Interviewer: The target is insulin from Euacanthomorphacea: MLFFSVFINIHLYLFTYYLFCPEHLCGSHLVDALYLVCGDRGFFYNPKRDRGIVEQCCHKPCNIFDLQNYCN

The starting nanobody, numbered sequentially, is: QVQLVESGGGLVQAGGSLRLSCAASGRTDSIYRMGWFRQAPGKEREFVAAISWSDGSTYYADSVKGRFTISRDNAKNTVYLQMNSLKPEDTAVYYCAAIVDYYGTGPGGGFMRYWGQGTQVTVSS

The predicted pose of the binder on its target:
Amino acid sequence: MLFFSVFINIHLYLFTYYLFCPEHLCGSHLVDALYLVCGDRGFFYNPKRDRGIVEQCCHKPCNIFDLQNYCN
Amino acid sequence: QVQLVESGGGLVQAGGSLRLSCAASGRTDSIYRMGWFRQAPGKEREFVAAISWSDGSTYYADSVKGRFTISRDNAKNTVYLQMNSLKPEDTAVYYCAAIVDYYGTGPGGGFMRYWGQGTQVTVSS
């Protein structure tokens, strides 16, 4: 009983922590984030010519500074 | 750790108006920007409008400029979308979104994007 209760609480804690980790942004989700971050500046998004944003934000979690590099 | 709840959708005649609200709760002290997206059946999600949390600057998709106005109430952690001169092509589920900046570039750094559940807006001819 007590061991099972502790085990469940640890799993709920880890699951909650995972849900609040930084996102991986791929495809349309990456474009949506650029709209929110860049605003009036607009942004450059051409993954066929510049794969850096995909490496920074899709294959790894990225931050606002990473996205801002792609604002005009 | 941020929950977004939209409200204010409904059925309206073309030319009419609606005001959407999005209330944010939880860890709202790190909100960077909030905005609205929409998705009509069978179409891709499209950006509508956004507002910066710090200085209140706004920007809009070309399709809604002059008709829609985004605003905020920082005391209530709420953003609003005033939709005027509505057209049938504005029919969609409208989603509130927020970007929250946790720790910038530090260890475990990055940002989280949060979505609301959506609110239906239907504009009849």

All structures and changes in binding here are predictions, not measurements.

The first variant is Y32G+M112F. Binder Tyr32 touches target Val37 and Ile64 and hydrogen-bonds to Gln68, while binder Met112 rests on target Phe20 and Cys21. With only these differences, would predicted binding remain the same?

Designer: No, it is predicted to decrease. No reliable pose emerges, so I can only suspect that losing the tyrosine ring contributes.

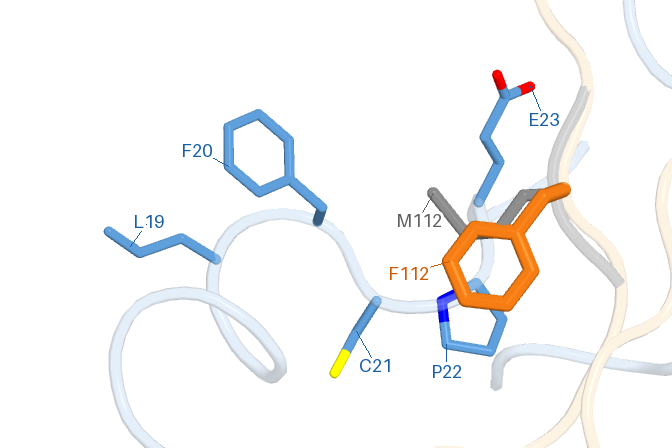
M112F near target Phe20 and Cys21, with the old side chain gray, the new one orange and target residues blue. In every panel, a dashed line is a polar contact in that particular model; a bond that most other predictions lack is treated as absent in the text.

Interviewer: In G35V+T105W+M112V, the original residues respectively graze target Leu36, lie against Phe65, and touch Phe20 and Cys21. Do the substitutions make the modelled binder less effective?

Designer: Yes, less effective in the prediction. Its placement is uncertain, so contacts cannot explain why.

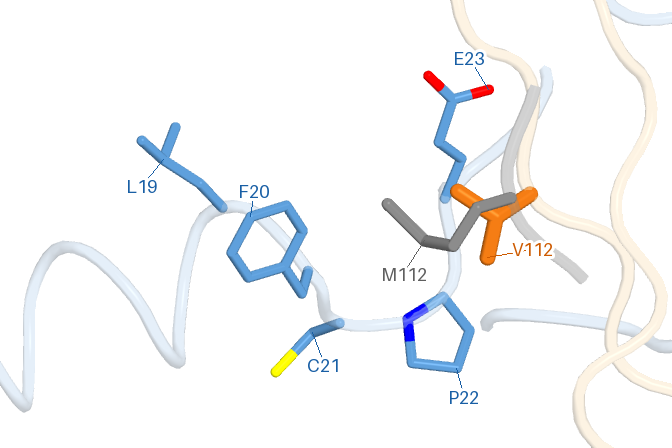
M112V, laid onto the earlier pose, near target Phe20 and Cys21.

Interviewer: Y32V+R33Q replaces binder Tyr32, which meets target Val37, Ile64 and Gln68, and binder Arg33, which hydrogen-bonds to the target backbone at Leu36 and Val37. Is predicted affinity enhanced?

Designer: No, computed affinity is diminished, again without a dependable pose. Losing either the ring or the hydrogen bonds could be responsible. The starting design remains the baseline.

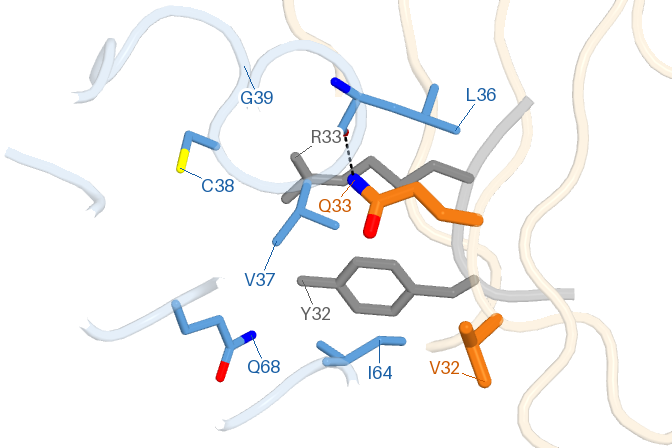
Y32V+R33Q near target Leu36, Val37, Ile64 and Gln68.

Interviewer: In M34V+R113L, binder Met34 grazes target Leu36, while binder Arg113 forms a salt bridge with target Glu23 and hydrogen-bonds to His29. Would predicted binding stay the same?

Designer: No, it is predicted to increase greatly, making this the baseline. Binder Val34 still only grazes the target, but Leu113 lies against target His29 and Ala33, and binder Phe111 gains a backbone hydrogen bond with target Cys62. This helical patch may prefer a nonpolar partner, though neither substitution is tested alone.

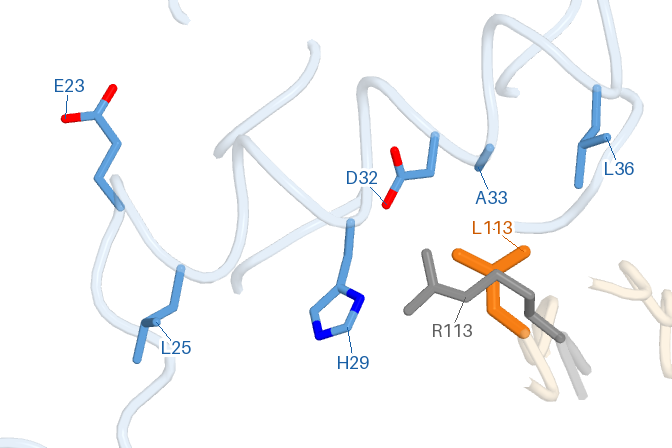
R113L near target Glu23, His29 and Ala33.

Interviewer: D101V+G109W changes binder Asp101, which hydrogen-bonds to the backbone of target Ile64, and binder Gly109, which brushes target Pro61 and Cys62. Is the modelled binder less effective?

Designer: Yes, predicted binding weakens. The pose shifts: binder Trp109 engages target Ile64, Val101 hardly reaches it, and binder Phe111 loses its bond to target Cys62. The rearrangement may cost more than it gains.

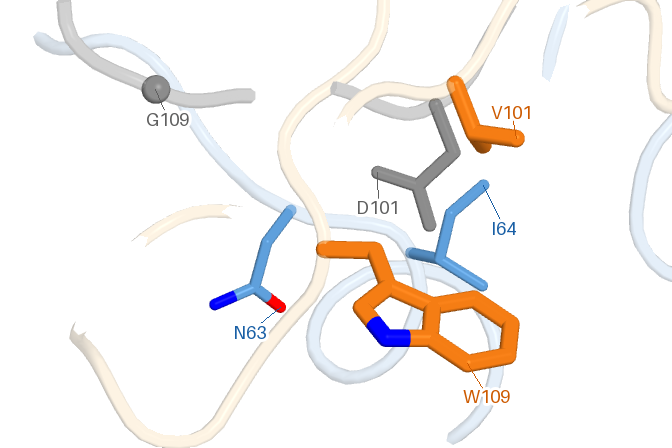
D101V+G109W near target Asn63 and Ile64, with the old binder laid onto the new pose.

Interviewer: D101P+G110P+F111V replaces that same aspartate, binder Gly110, which skims target Cys62 and Asn63, and binder Phe111, which contacts target Leu30, Ala33, Cys62 and Leu67. Is computed affinity enhanced over the baseline?

Designer: Yes, predicted affinity is enhanced, and all three carry forward. Binder Pro110 meets target Pro61, and binder Val111 keeps the backbone bond while touching target Asn63 and Ile64. Binder Pro101 makes little contact, but Pro107 now engages target Ile64 and Phe65. Prolines restrict the backbone, so they may favor a better-fitting CDR3 loop.

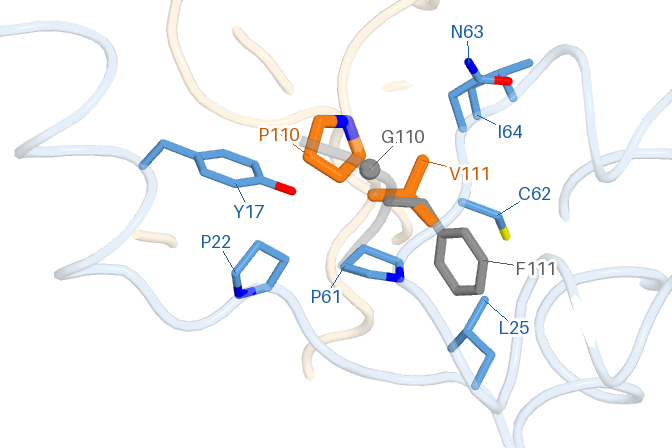
G110P+F111V near target Pro61 through Ile64, with the old binder laid onto the new pose.

Interviewer: In R33W+Y59F, both old side chains hydrogen-bond to the target backbone, the arginine at Leu36 and Val37, the tyrosine at Tyr35 and Leu36. Would modelled binding be unchanged?

Designer: No, it is expected to decrease. Binder Trp33 adds packing and still bonds to target Leu36, but not Val37. Binder Phe59 touches target Gly39 and Asp40 with no hydroxyl to offer. Extra packing apparently cannot replace the lost hydrogen bonds.

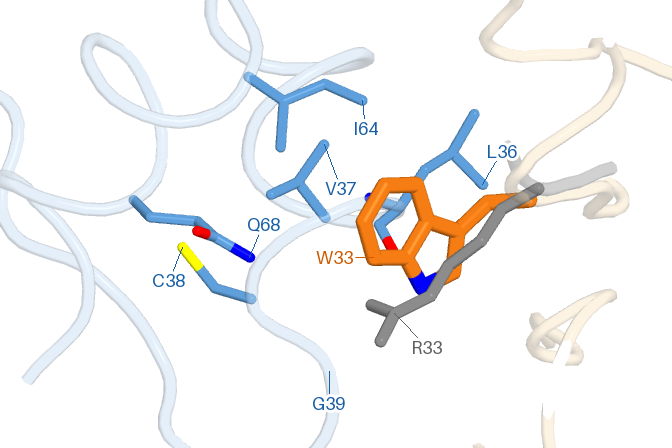
R33W near target Leu36, Val37 and Ile64.

Interviewer: Y32F+A97V alters binder Tyr32, which touches target Ile64 and bonds to Gln68, and binder Ala97, which grazes target Leu36. Does predicted binding suffer?

Designer: No, the variant is predicted to be about equally effective, and the baseline stays. Binder Phe32 still rests on target Ile64, and binder Val97 remains peripheral. This suggests that the ring at 32 matters more than its hydroxyl.

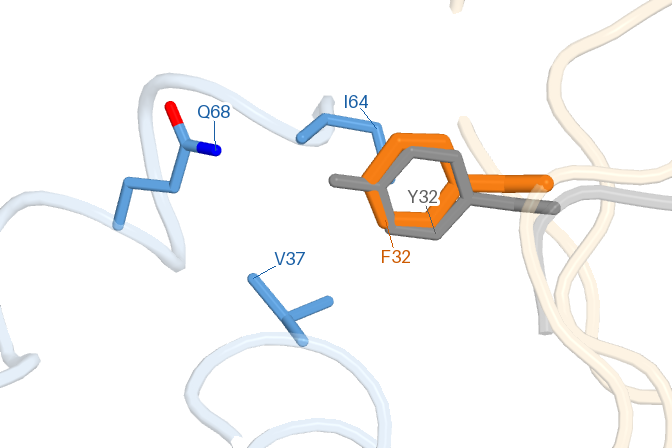
Y32F near target Val37, Ile64 and Gln68.

Interviewer: For T105G+M112R, binder Thr105 now has no stable contact, and binder Met112 sits on target Pro22. Does this variant show enhanced computed affinity?

Designer: Yes, predicted affinity rises, and this becomes the baseline. Binder Gly105 has no lasting contact, but Arg112 lies along target Phe20 and Glu23 and hydrogen-bonds to the Cys21 backbone. Binder Gln1 and Tyr102 gain contacts with target Leu19 and Tyr13, respectively. Arginine's long stem and polar tip may suit this mixed surface, while glycine may help the loop settle.

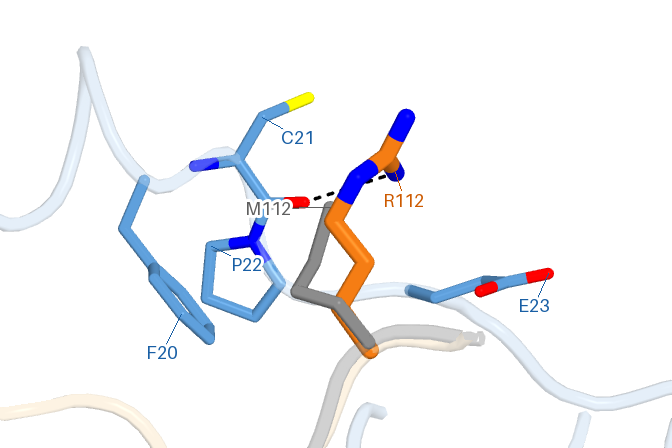
M112R near target Phe20 through Glu23.

Interviewer: G104Y+P110R+R112I replaces that arginine, binder Gly104, which brushes target Tyr13, and binder Pro110, now against target Tyr17 and Pro22. Would predicted binding hold steady?

Designer: No, it is predicted to fall, despite a salt bridge from binder Arg110 to target Glu23. Binder Tyr104 finds no stable partner, and Ile112 touches target Pro22 and Glu23 without bonding to Cys21. Those losses of packing and bonding plausibly outweigh the new charge pair.

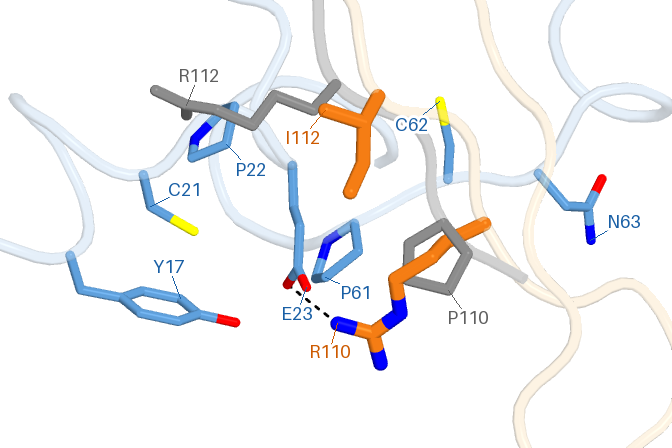
P110R+R112I near target Tyr17, Pro22, Glu23 and Pro61.

Interviewer: I99V+Y102E+R112P also removes binder Arg112. Binder Ile99 touches target Ala33, Leu36 and Ile64, while binder Tyr102 nestles among target Tyr13, Thr16, Tyr17 and Phe20, hydrogen-bonding there too. Is the modelled binder less effective?

Designer: Yes, far less effective by prediction. Binder Glu102 loses that aromatic patch and sits near target Glu23, where like charges probably repel. Binder Val99 contacts only target Leu36 and Val37, and binder Pro112 cannot donate arginine's hydrogen bond.

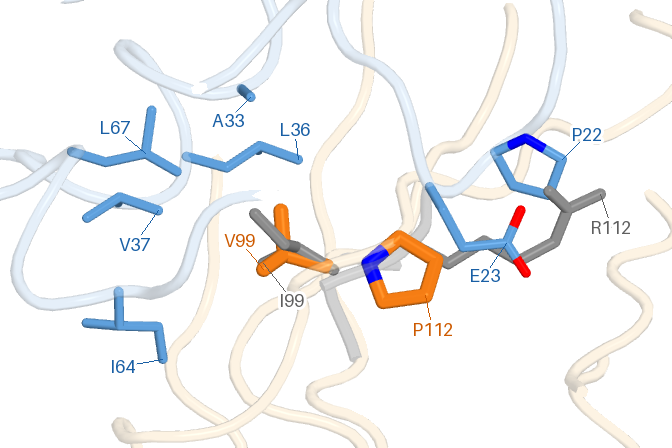
I99V+R112P near target Pro22, Glu23, Leu36 and Val37.

Interviewer: R33Y+Y59E+P110R replaces both binder side chains that bond to the backbone around target Leu36, plus the proline against target Tyr17 and Pro22. Is predicted affinity enhanced?

Designer: No, computed affinity is greatly diminished. Binder Tyr33 packs without those bonds, and Arg110 moves to target Pro61. Binder Glu59 bonds to the backbone of target Asp40 but approaches its negative charge. Repulsion may compound the lost contacts.

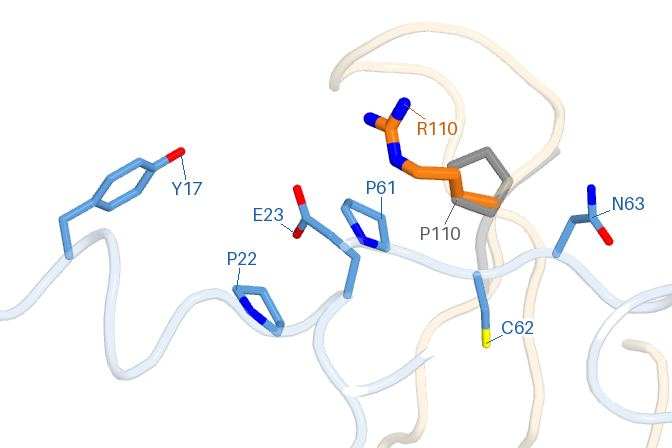
P110R near target Tyr17, Pro22 and Pro61.

Interviewer: V100I+P110N changes the same proline and binder Val100, which skims target Phe20. Would modelled binding remain the same?

Designer: No, it is expected to decrease. Binder Ile100 has no consistent contact, and Asn110 meets target Pro61 and Cys62 instead of Tyr17 and Pro22. Binder Tyr102 also loses contacts, suggesting that the proline helps organize the loop.

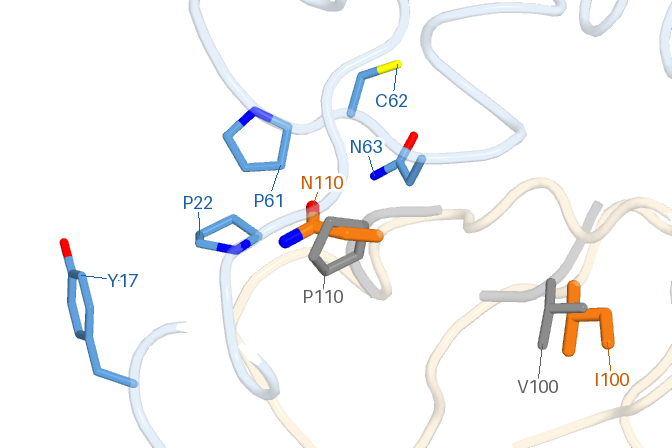
V100I+P110N with target Tyr17, Pro22, Pro61 and Cys62.

Interviewer: In P101W+R112H, binder Pro101 lightly touches target Phe20 and Ile64, while binder Arg112 engages target Phe20, Cys21 and Glu23. Is the variant predicted to be less effective?

Designer: Yes, computed binding weakens. Binder Trp101 finds no steady partner, and His112 only grazes target Pro22. Histidine probably lacks the reach to reproduce arginine's contacts.

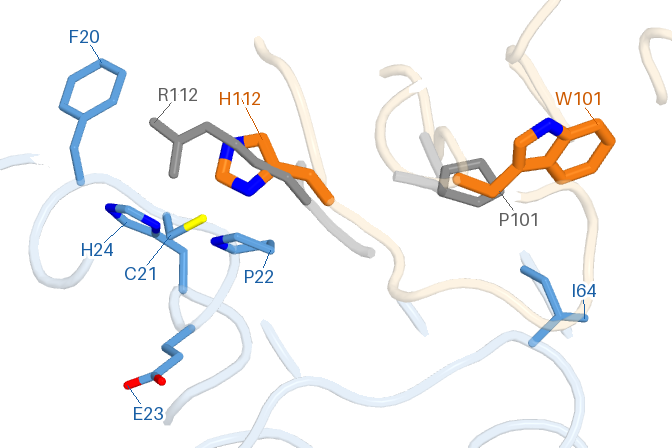
P101W+R112H with target Phe20, Pro22, Glu23 and Ile64.

Interviewer: Y59I+Y102F+V111H changes binder Tyr59, bonded to target Tyr35 and Leu36, binder Tyr102 in the aromatic patch, and binder Val111, backbone-bonded to target Glu23 and Cys62. Does modelled affinity improve?

Designer: No, predicted affinity drops sharply. Binder Ile59 loses the hydrogen bonds, Phe102 disengages, and His111 trades the bond with target Glu23 for one with Ile64. The tyrosine hydroxyls may hold their rings in place, though the simultaneous substitutions obscure the cause.

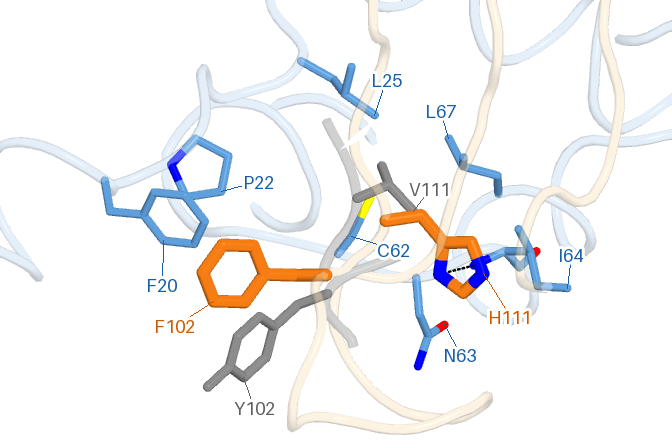
Y102F+V111H with target Phe20, Cys62, Asn63 and Ile64.

Interviewer: R33L+Y102H+R112Y replaces side chains that hydrogen-bond around target Leu36, Thr16 and Cys21, respectively. Would predicted binding be unchanged?

Designer: No, it is predicted to decrease greatly. Binder Leu33 merely rests on target Leu36 and Val37, binder His102 loses steady contact, and binder Tyr112 touches only target Glu23. Losing polar anchors across the interface is the likely reason.

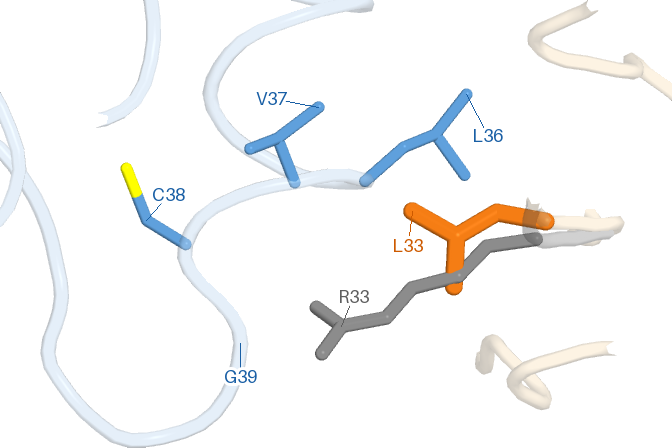
R33L near target Leu36 and Val37.

Interviewer: Which design comes out best, and what does this target want?

Designer: The best carries M34V+D101P+T105G+G110P+F111V+M112R+R113L. It has a confidently modelled interface and is predicted to bind far better than the start: QVQLVESGGGLVQAGGSLRLSCAASGRTDSIYRVGWFRQAPGKEREFVAAISWSDGSTYYADSVKGRFTISRDNAKNTVYLQMNSLKPEDTAVYYCAAIVPYYGGGPGGPVRLYWGQGTQVTVSS

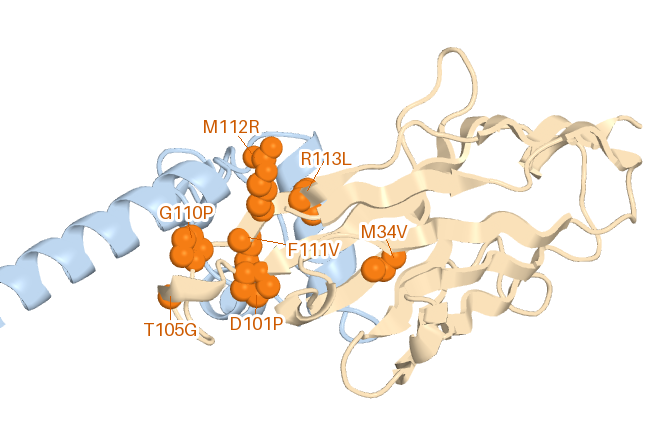
The final complex, with the target pale blue, the binder pale orange and side chains that differ from the start as orange spheres.

Designer: Along the target helix from His29 to Val37, the predictions favor nonpolar packing by binder Ile99 and Leu113, with binder Arg33 and Tyr59 hydrogen-bonding to its backbone. Framework residues Phe37, Arg45, Phe47 and Trp115 also contact that helix but are never varied. An aromatic ring at binder position 32 appears to suit target Ile64.

Elsewhere in CDR3, they favor tyrosine at 102 for the target's aromatic patch, proline at 110 against target Tyr17 and Pro22, compact valine at 111 beside target Asn63 and Ile64, and arginine at 112 reaching the backbone of target Cys21.

They disfavor acidic side chains near target Glu23 or Asp40, bulky additions to the loop, and trading hydrogen bonds at binder positions 33, 59, 102 or 112 for packing alone. Because every variant combines substitutions, each single-position preference remains an inference.